The surface that this nanobody covers on its target, a bacterial DUF5615 domain-containing protein, combines a helix bearing both nonpolar and charged side chains with a neighbouring strand and its adjoining loops.

Target sequence: MRFYLDEDLSGKIAEIARGMGVDIITAHESGNVGSGDDVHLAFAANEGRCLVTRNRDHFVALTVKFLEQERPHAGVLIVPYTMPGDQFSLIARAIARYDNEHPEGISEYGLDYVSQVR

Starting nanobody sequence: QVQLQESGGGLVQPGGSLRLSCAASGFTSNWVMSSWVRQAPGEGREWVSDIWEDGGATFYADSVKGRFTIARDNVKNTLYLLMDSLKSDDTAVYYCARFQEIRRGSPIIFKIHWGQGTQVTVSS

Predicted starting complex, target first:
């Protein structure tokens, strides 16, 4: 899978995940910092990238709106709040595990959680 | 199988009021969001209003804000649009849409259900 890291997650997560062979870019690297979450979701979809976020409820709402508007969507992957945001290596490993476990990717307009890791 | 049926449309004079209803058959309790959209002759669909199941938050297009009210009755499984101070620009076919959360294995997926539409005509 290919991923797009939401601006609310540290770019260090992307650096570590790339070291594990994950194809991931960030909002910072894409010049999208300060944009609305709908802009991030649209950009990720245009790049064929699953958006990674901690903000489940907001991206559920955006997914429903994108579906209503027939806008492209490449899926959303949720980092649960049980994983502290400053545990960059833990989050990166959870993304890498999800990528390995899902060779088919995530369905269009689908949302899922990262895989559990130690 | 879910079916949505709108009713309550008709001919009304400018400044008048209507209440649209959208009754669901084959009910499910996993609605996420419900919406009204409208389509005037020869035009694309225009979003009118949303109501969210969680928290009951409502949203309106600027063109209808302060005049229209979206509501739901979960006992009757019915969505409403209360339209006041109607104008000729409100003439359209009004459709209800209801969004169902479907759980299939790992990913959360949504399905849209559409009604057949009800005509609203505002003319003197």
């Amino acid at each position: 899978m290919r991923f797009y890291l939401d601006e609310d997650l540290s770019g260090k997560i992307a650096e570590i995940a790339r070291g594990m062979g994950v194809d991931i870019i960030t909002a910072h690297e894409s010049g999208n910092v300060g944009s609305g979450d709908d802009v991030h979701l649209a950009f990720a979809a245009n790049e064929g990238r699953c958006l990674v976020t901690r903000n489940r409820d907001h991206f559920v709402a955006l997914t429903v709106k994108f579906l209503e508007q027939e806008r492209p969507h490449a899926g959303v992957l949720i980092v649960p709040y049980t994983m502290p945001g400053d545990q960059f290596s833990l989050i990166a490993r959870a993304i890498a595990r999800y990528d390995n476990e899902h060779p088919e990717g995530i369905s269009e307009y689908g949302l899922d959680y990262v895989s559990q890791v130690r | 199988q879910v079916q949505l049926q709108e009713s309550g449309g008709g001919l009304v004079q400018p400044g008048g009021s209507l209440r649209l209803s959208c009754a669901a058959s084959g009910f499910t309790s996993n609605w996420v969001m419900s919406s009204w959209v409208r389509q005037a002759p020869g035009e694309g669909r225009e979003w009118v209003s949303d109501i969210w199941e969680d928290g009951g938050a409502t949203f309106y297009a600027d063109s209808v804000k302060g005049r229209f009210t979206i509501a739901r009755d979960n006992v009757k499984n019915t969505l409403y649009l209360l339209m006041d101070s109607l104008k000729s620009d409100d003439t359209a076919v009004y459709y209800c849409a209801r969004f169902q959360e479907i759980r299939r294995g790992s990913p959360i997926i949504f399905k849209i259900h559409w009604g057949q539409g009800t005509q609203v005509t505002v003319s003197s």

No experiment stands behind the structures or binding outcomes described here; all are predictions. Residues are numbered sequentially along each chain, not by an antibody scheme. Each candidate is made from the current lead, initially the starting nanobody, and compared with it.

If S35Y is made in CDR1, binding is predicted to be compromised. The binder's Ser35 hydrogen-bonds to Glu68 on the target helix, whereas tyrosine merely rests against that glutamate, and binder Ile112 loses contact with target Leu67. The ring probably carries the hydroxyl too far out to preserve the bond.

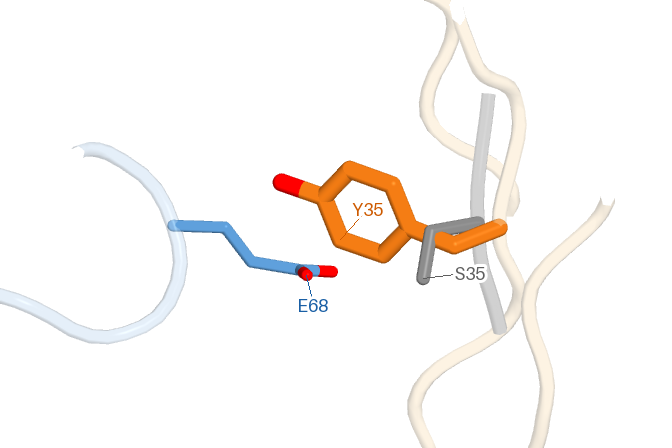
S35Y beside target Glu68, with the old side chain gray, the new one orange and the target blue. In every panel, a dashed line is a polar contact in that particular model; the description keeps to bonds found in a majority of the models.

Following I112W in CDR3, the target is expected to be bound far worse than by the current lead. Ile112 lies against target Leu67, but the tryptophan candidate cannot be placed reliably on the target. A broad, rigid indole may be difficult to accommodate beside the helix.

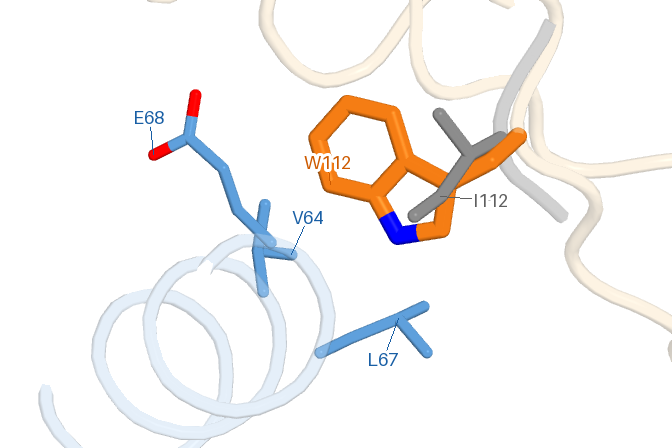
I112W with target Val64, Leu67 and Glu68.

Predicted affinity for the S35R candidate falls steeply. Arginine could in principle replace the serine's hydrogen bond to target Glu68 with a salt bridge, yet no dependable binding mode emerges. As with tyrosine, size is the likely obstacle: a complementary charge helps only where its side chain fits.

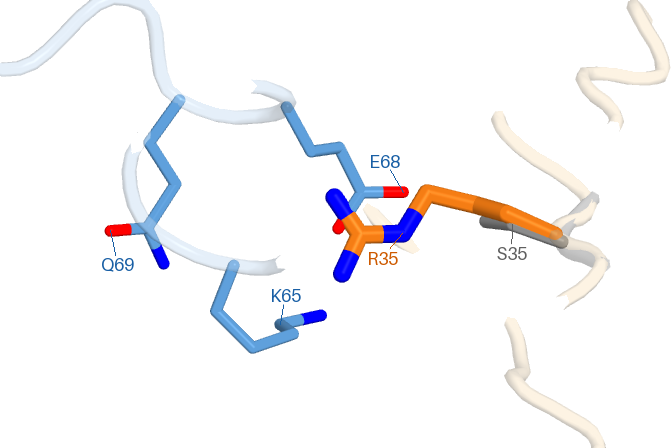
S35R with target Lys65, Glu68 and Gln69.

If I108Y is introduced in CDR3, modelled binding is severely compromised. Ile108 forms a main-chain hydrogen bond with the backbone of Leu111 in the target strand; with tyrosine, the nanobody's position becomes uncertain. Tyrosine offers the same backbone groups, so its ring may be preventing the chains from meeting.

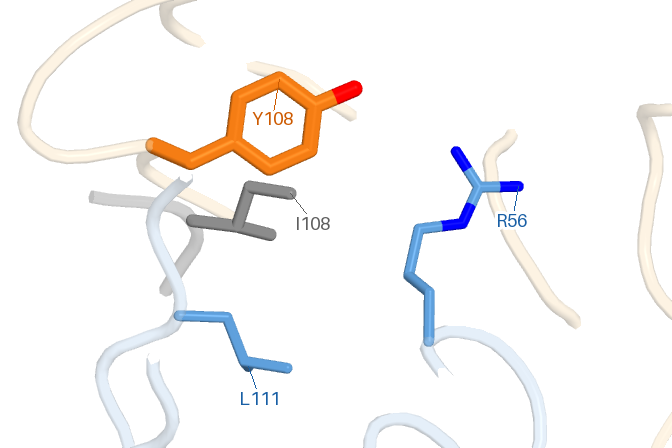
I108Y with target Arg56 and Leu111.

Following F110V, also in CDR3, the target is predicted to be held much more weakly. Phe110 nestles among target Val60, Thr63, Val64 and Leu111, bridging helix and strand. The valine candidate yields no trustworthy complex, plausibly because valine, although hydrophobic, is too short to fill this space.

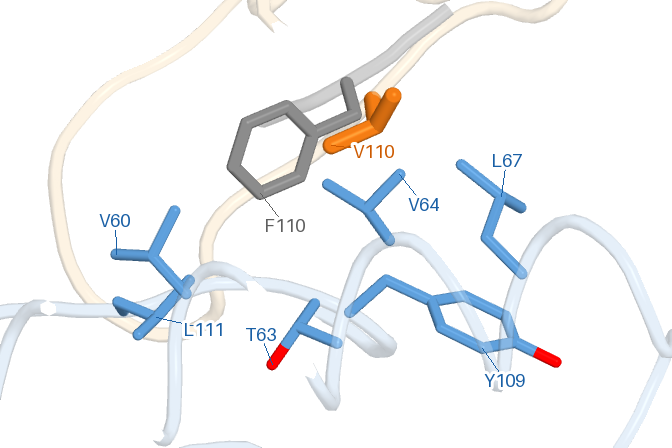
F110V with target Val60, Thr63, Val64 and Leu111.

Computed affinity for the I108R candidate drops sharply. The backbone pairing with target Leu111 gives way to an unresolved arrangement. Together with the tyrosine result, this suggests a preference for a compact, β-branched residue, a type that favors extended backbones.

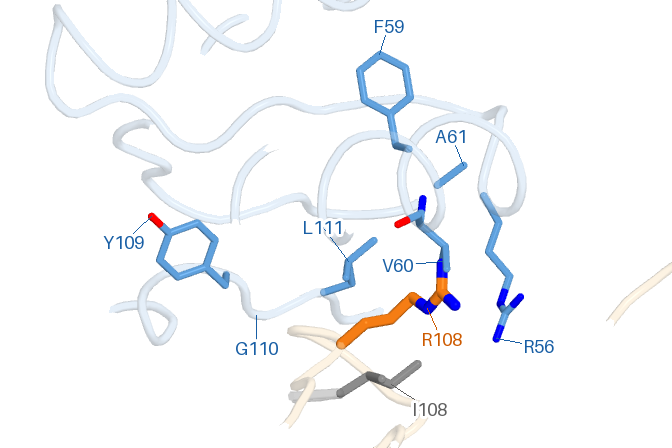
I108R with target Arg56, Phe59, Val60 and Leu111.

With F110R, binding is expected to be greatly impaired. The phenyl ring's packing against the target helix and strand is removed, and no credible orientation is found. Arginine has the reach that valine lacks, but burying its charge in a largely nonpolar patch is probably costly.

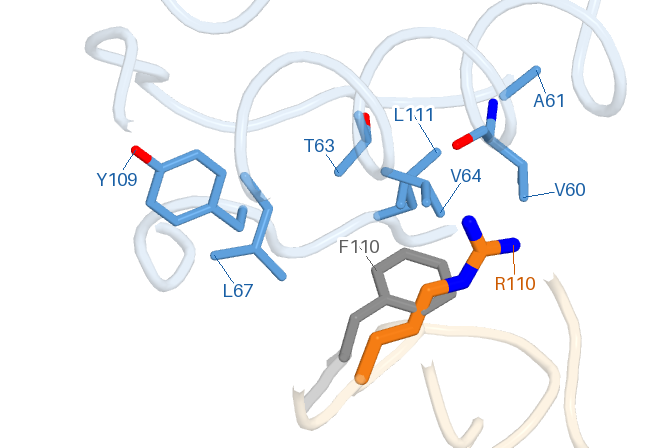
F110R with target Val60, Thr63, Val64 and Leu111.

Following I109T in CDR3, the target is predicted to be bound better, and this candidate becomes the current lead. Ile109 has no persistent partner on the target, whereas threonine grazes the target loop at Ser107, Tyr109 and Gly110. A smaller, more polar side chain may suit this loop, although such light contacts hardly explain the gain.

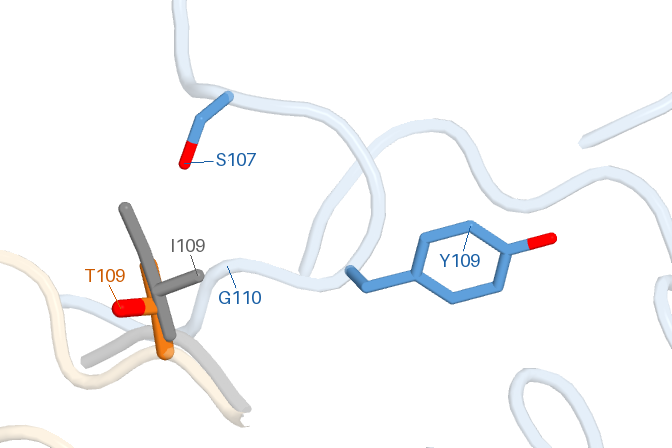
I109T with target Ser107, Tyr109 and Gly110.

If D50P is added in CDR2, predicted binding suffers badly. Asp50 forms a salt bridge with target Lys65 while lying near the like-charged Glu68. Proline instead touches target Val64, and the nanobody sits differently. Any relief from repulsion appears to be outweighed by the lost ion pair, and perhaps by proline's constraint on the backbone.

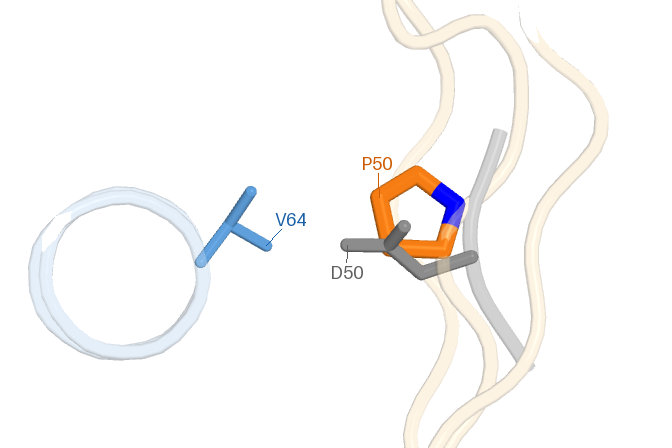
D50P with target Val64.

After T109V, the target is expected to be bound worse than by the current lead, so Thr109 stays. The light touch on target Ser107, Tyr109 and Gly110 disappears, and packing along the helix shifts. Binder Val32 gains target Val60 and Ala61, and binder Met33 gains Lys65, while binder Trp52 loses Val64 and Lys65, and binder Phe99 loses Leu67. Valine nearly matches threonine in shape, which suggests that threonine's advantage over isoleucine involves its hydroxyl and not simply its size.

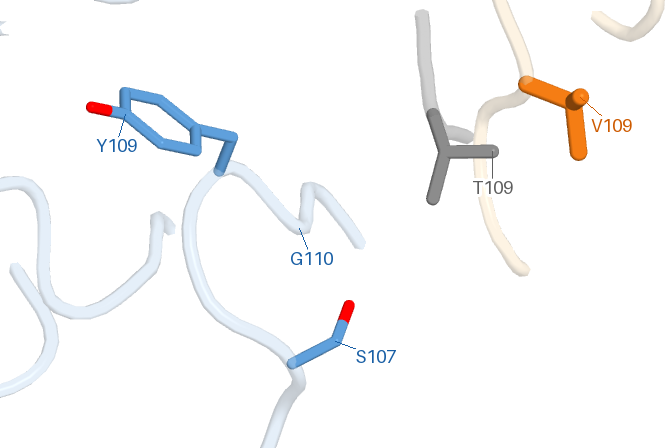
T109V with target Ser107, Tyr109 and Gly110.

Predicted affinity for the I112R candidate goes up, and the substitution joins I109T in the current lead. Where isoleucine leans on target Leu67, arginine donates a hydrogen bond to the backbone of target Glu68 and forms a salt bridge with Glu70. The carboxyl end of a helix exposes carbonyl oxygens that welcome a positive group, and a slender, flexible arginine can presumably reach them where tryptophan fits poorly.

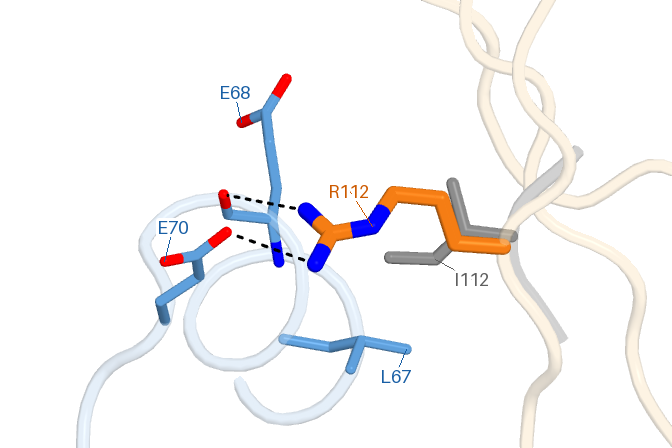
I112R with target Leu67, Glu68 and Glu70.

If M33K is made in CDR1, modelled binding weakens. In the current lead, Met33 contacts target Val64 and Glu68. Lysine keeps the Val64 contact and forms a salt bridge with Glu68, but the bridges from binder Asp50 to target Lys65 and from binder Arg112 to target Glu70 are lost. Neighbouring charges seem to act as a network, in which a new pair can displace existing ones.

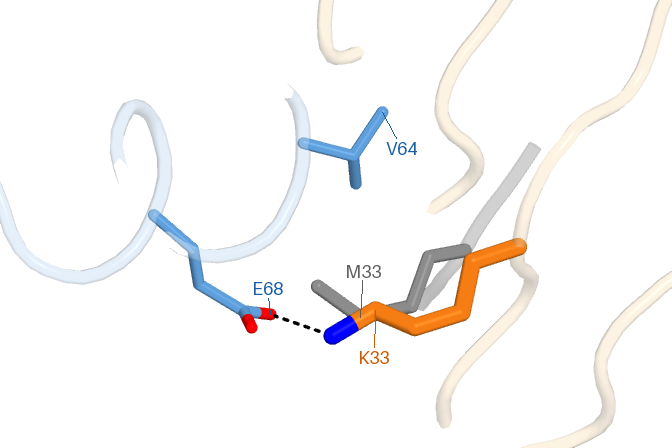
M33K with target Val64 and Glu68.

Following S35R, now in the presence of Thr109 and Arg112, the target is predicted to be bound far less well. Once more the serine's hydrogen bond to target Glu68 is given up and no well-defined complex results. The apparent shortage of room at this position persists despite the changes in CDR3.

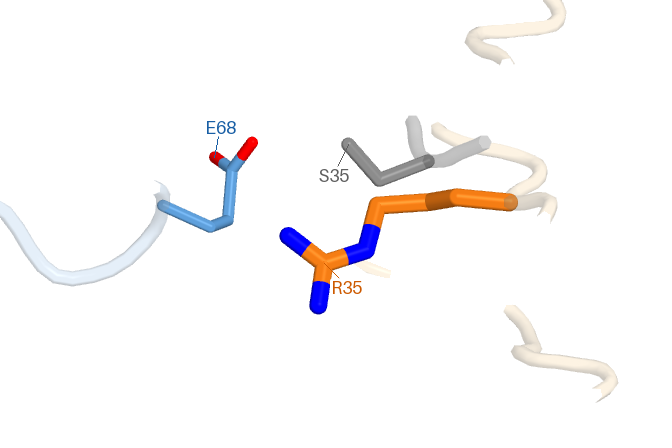
S35R with target Glu68.

Computed affinity for the D50Y candidate goes down markedly. Tyrosine trades the salt bridge with target Lys65 for packing against Ala61. Binder Ile108 picks up target Tyr113, but binder Val32 and Trp52 lose target Val64, and binder Met33 loses Glu68. Since proline and tyrosine differ so much in shape, their shared lack of a carboxylate is a likely cause of both losses.

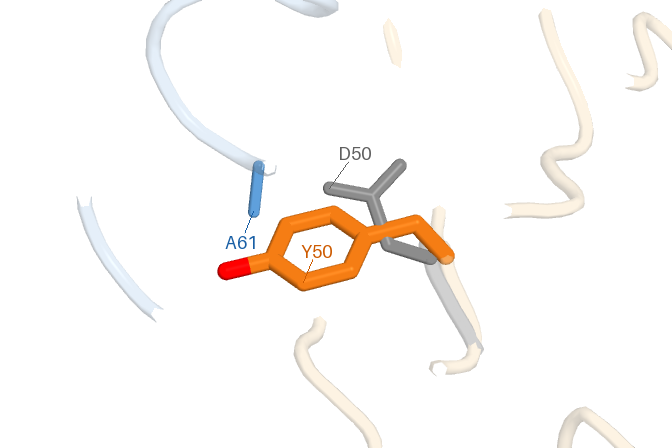
D50Y with target Ala61.

If W52I is made in CDR2, binding is expected to deteriorate greatly. Trp52 covers target Ala61 and Val64 in the current lead, whereas the isoleucine candidate has no convincing placement. These small helix residues probably need the broad face of the indole to shield them from water.

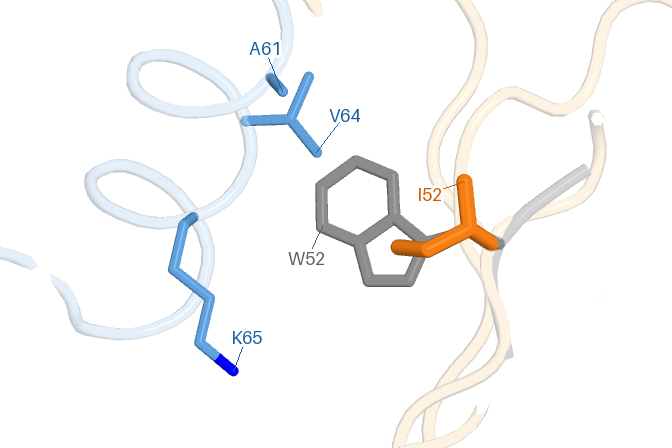
W52I with target Ala61, Val64 and Lys65.

Following P107R in CDR3, the target is predicted to be bound better than by the current lead, and the substitution is kept. Pro107 rests on target Ile106, Gly110, Leu111 and Asp112. Arginine retains packing with Asp112, forms salt bridges with it and Glu104, and hydrogen-bonds to the backbone of Gly105. Matching the charge of this acidic patch appears to repay the packing surrendered.

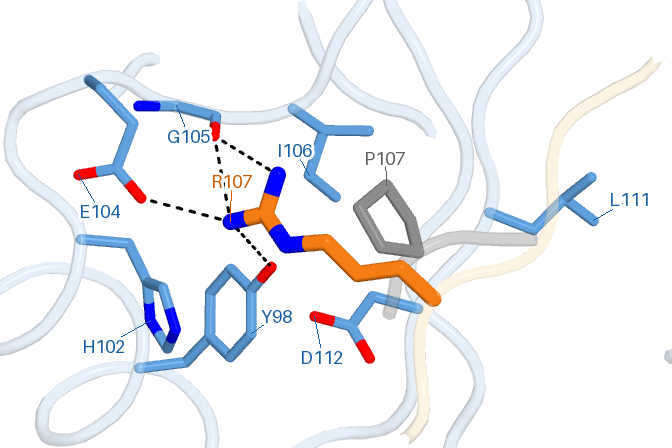
P107R with target Glu104, Gly105, Ile106, Leu111 and Asp112.

The best design overall is P107R/I109T/I112R, whose predicted binding is far better than that of the starting nanobody and whose interface is modelled with confidence.

Final nanobody sequence: QVQLQESGGGLVQPGGSLRLSCAASGFTSNWVMSSWVRQAPGEGREWVSDIWEDGGATFYADSVKGRFTIARDNVKNTLYLLMDSLKSDDTAVYYCARFQEIRRGSRITFKRHWGQGTQVTVSS

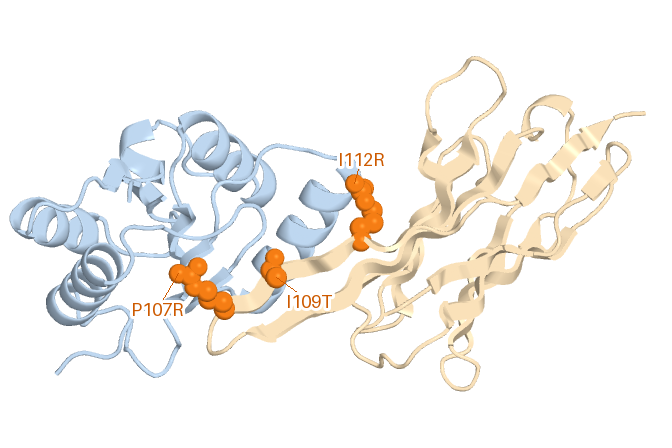
The whole final complex, with the target pale blue, the binder pale orange and the P107R/I109T/I112R side chains as orange spheres.

For this target, the predictions favor an aromatic centre with positive charges at its margins. The binder's Phe110 spans the target helix and strand, and its Trp52 covers the helix around Val64, accompanied by binder Val32, Met33 and Phe99. The helix's charges are best met by a small hydrogen-bond donor at binder position 35, facing Glu68, and a carboxylate at 50, facing Lys65. In CDR3, isoleucine is preferred at 108, where the backbone pairs with target Leu111, and the small, polar threonine at 109. Arginine at binder position 107 reaches target Glu104 and Asp112, and arginine at 112 reaches Glu70.

The predictions disfavor large side chains at binder positions 35 and 108, tryptophan at 112, lysine at 33, a purely nonpolar residue at 109, and removal of the acid at 50 or the aromatic rings at 52 and 110. Added positive charge appears useful where it has room to reach an acidic partner without disturbing existing pairs.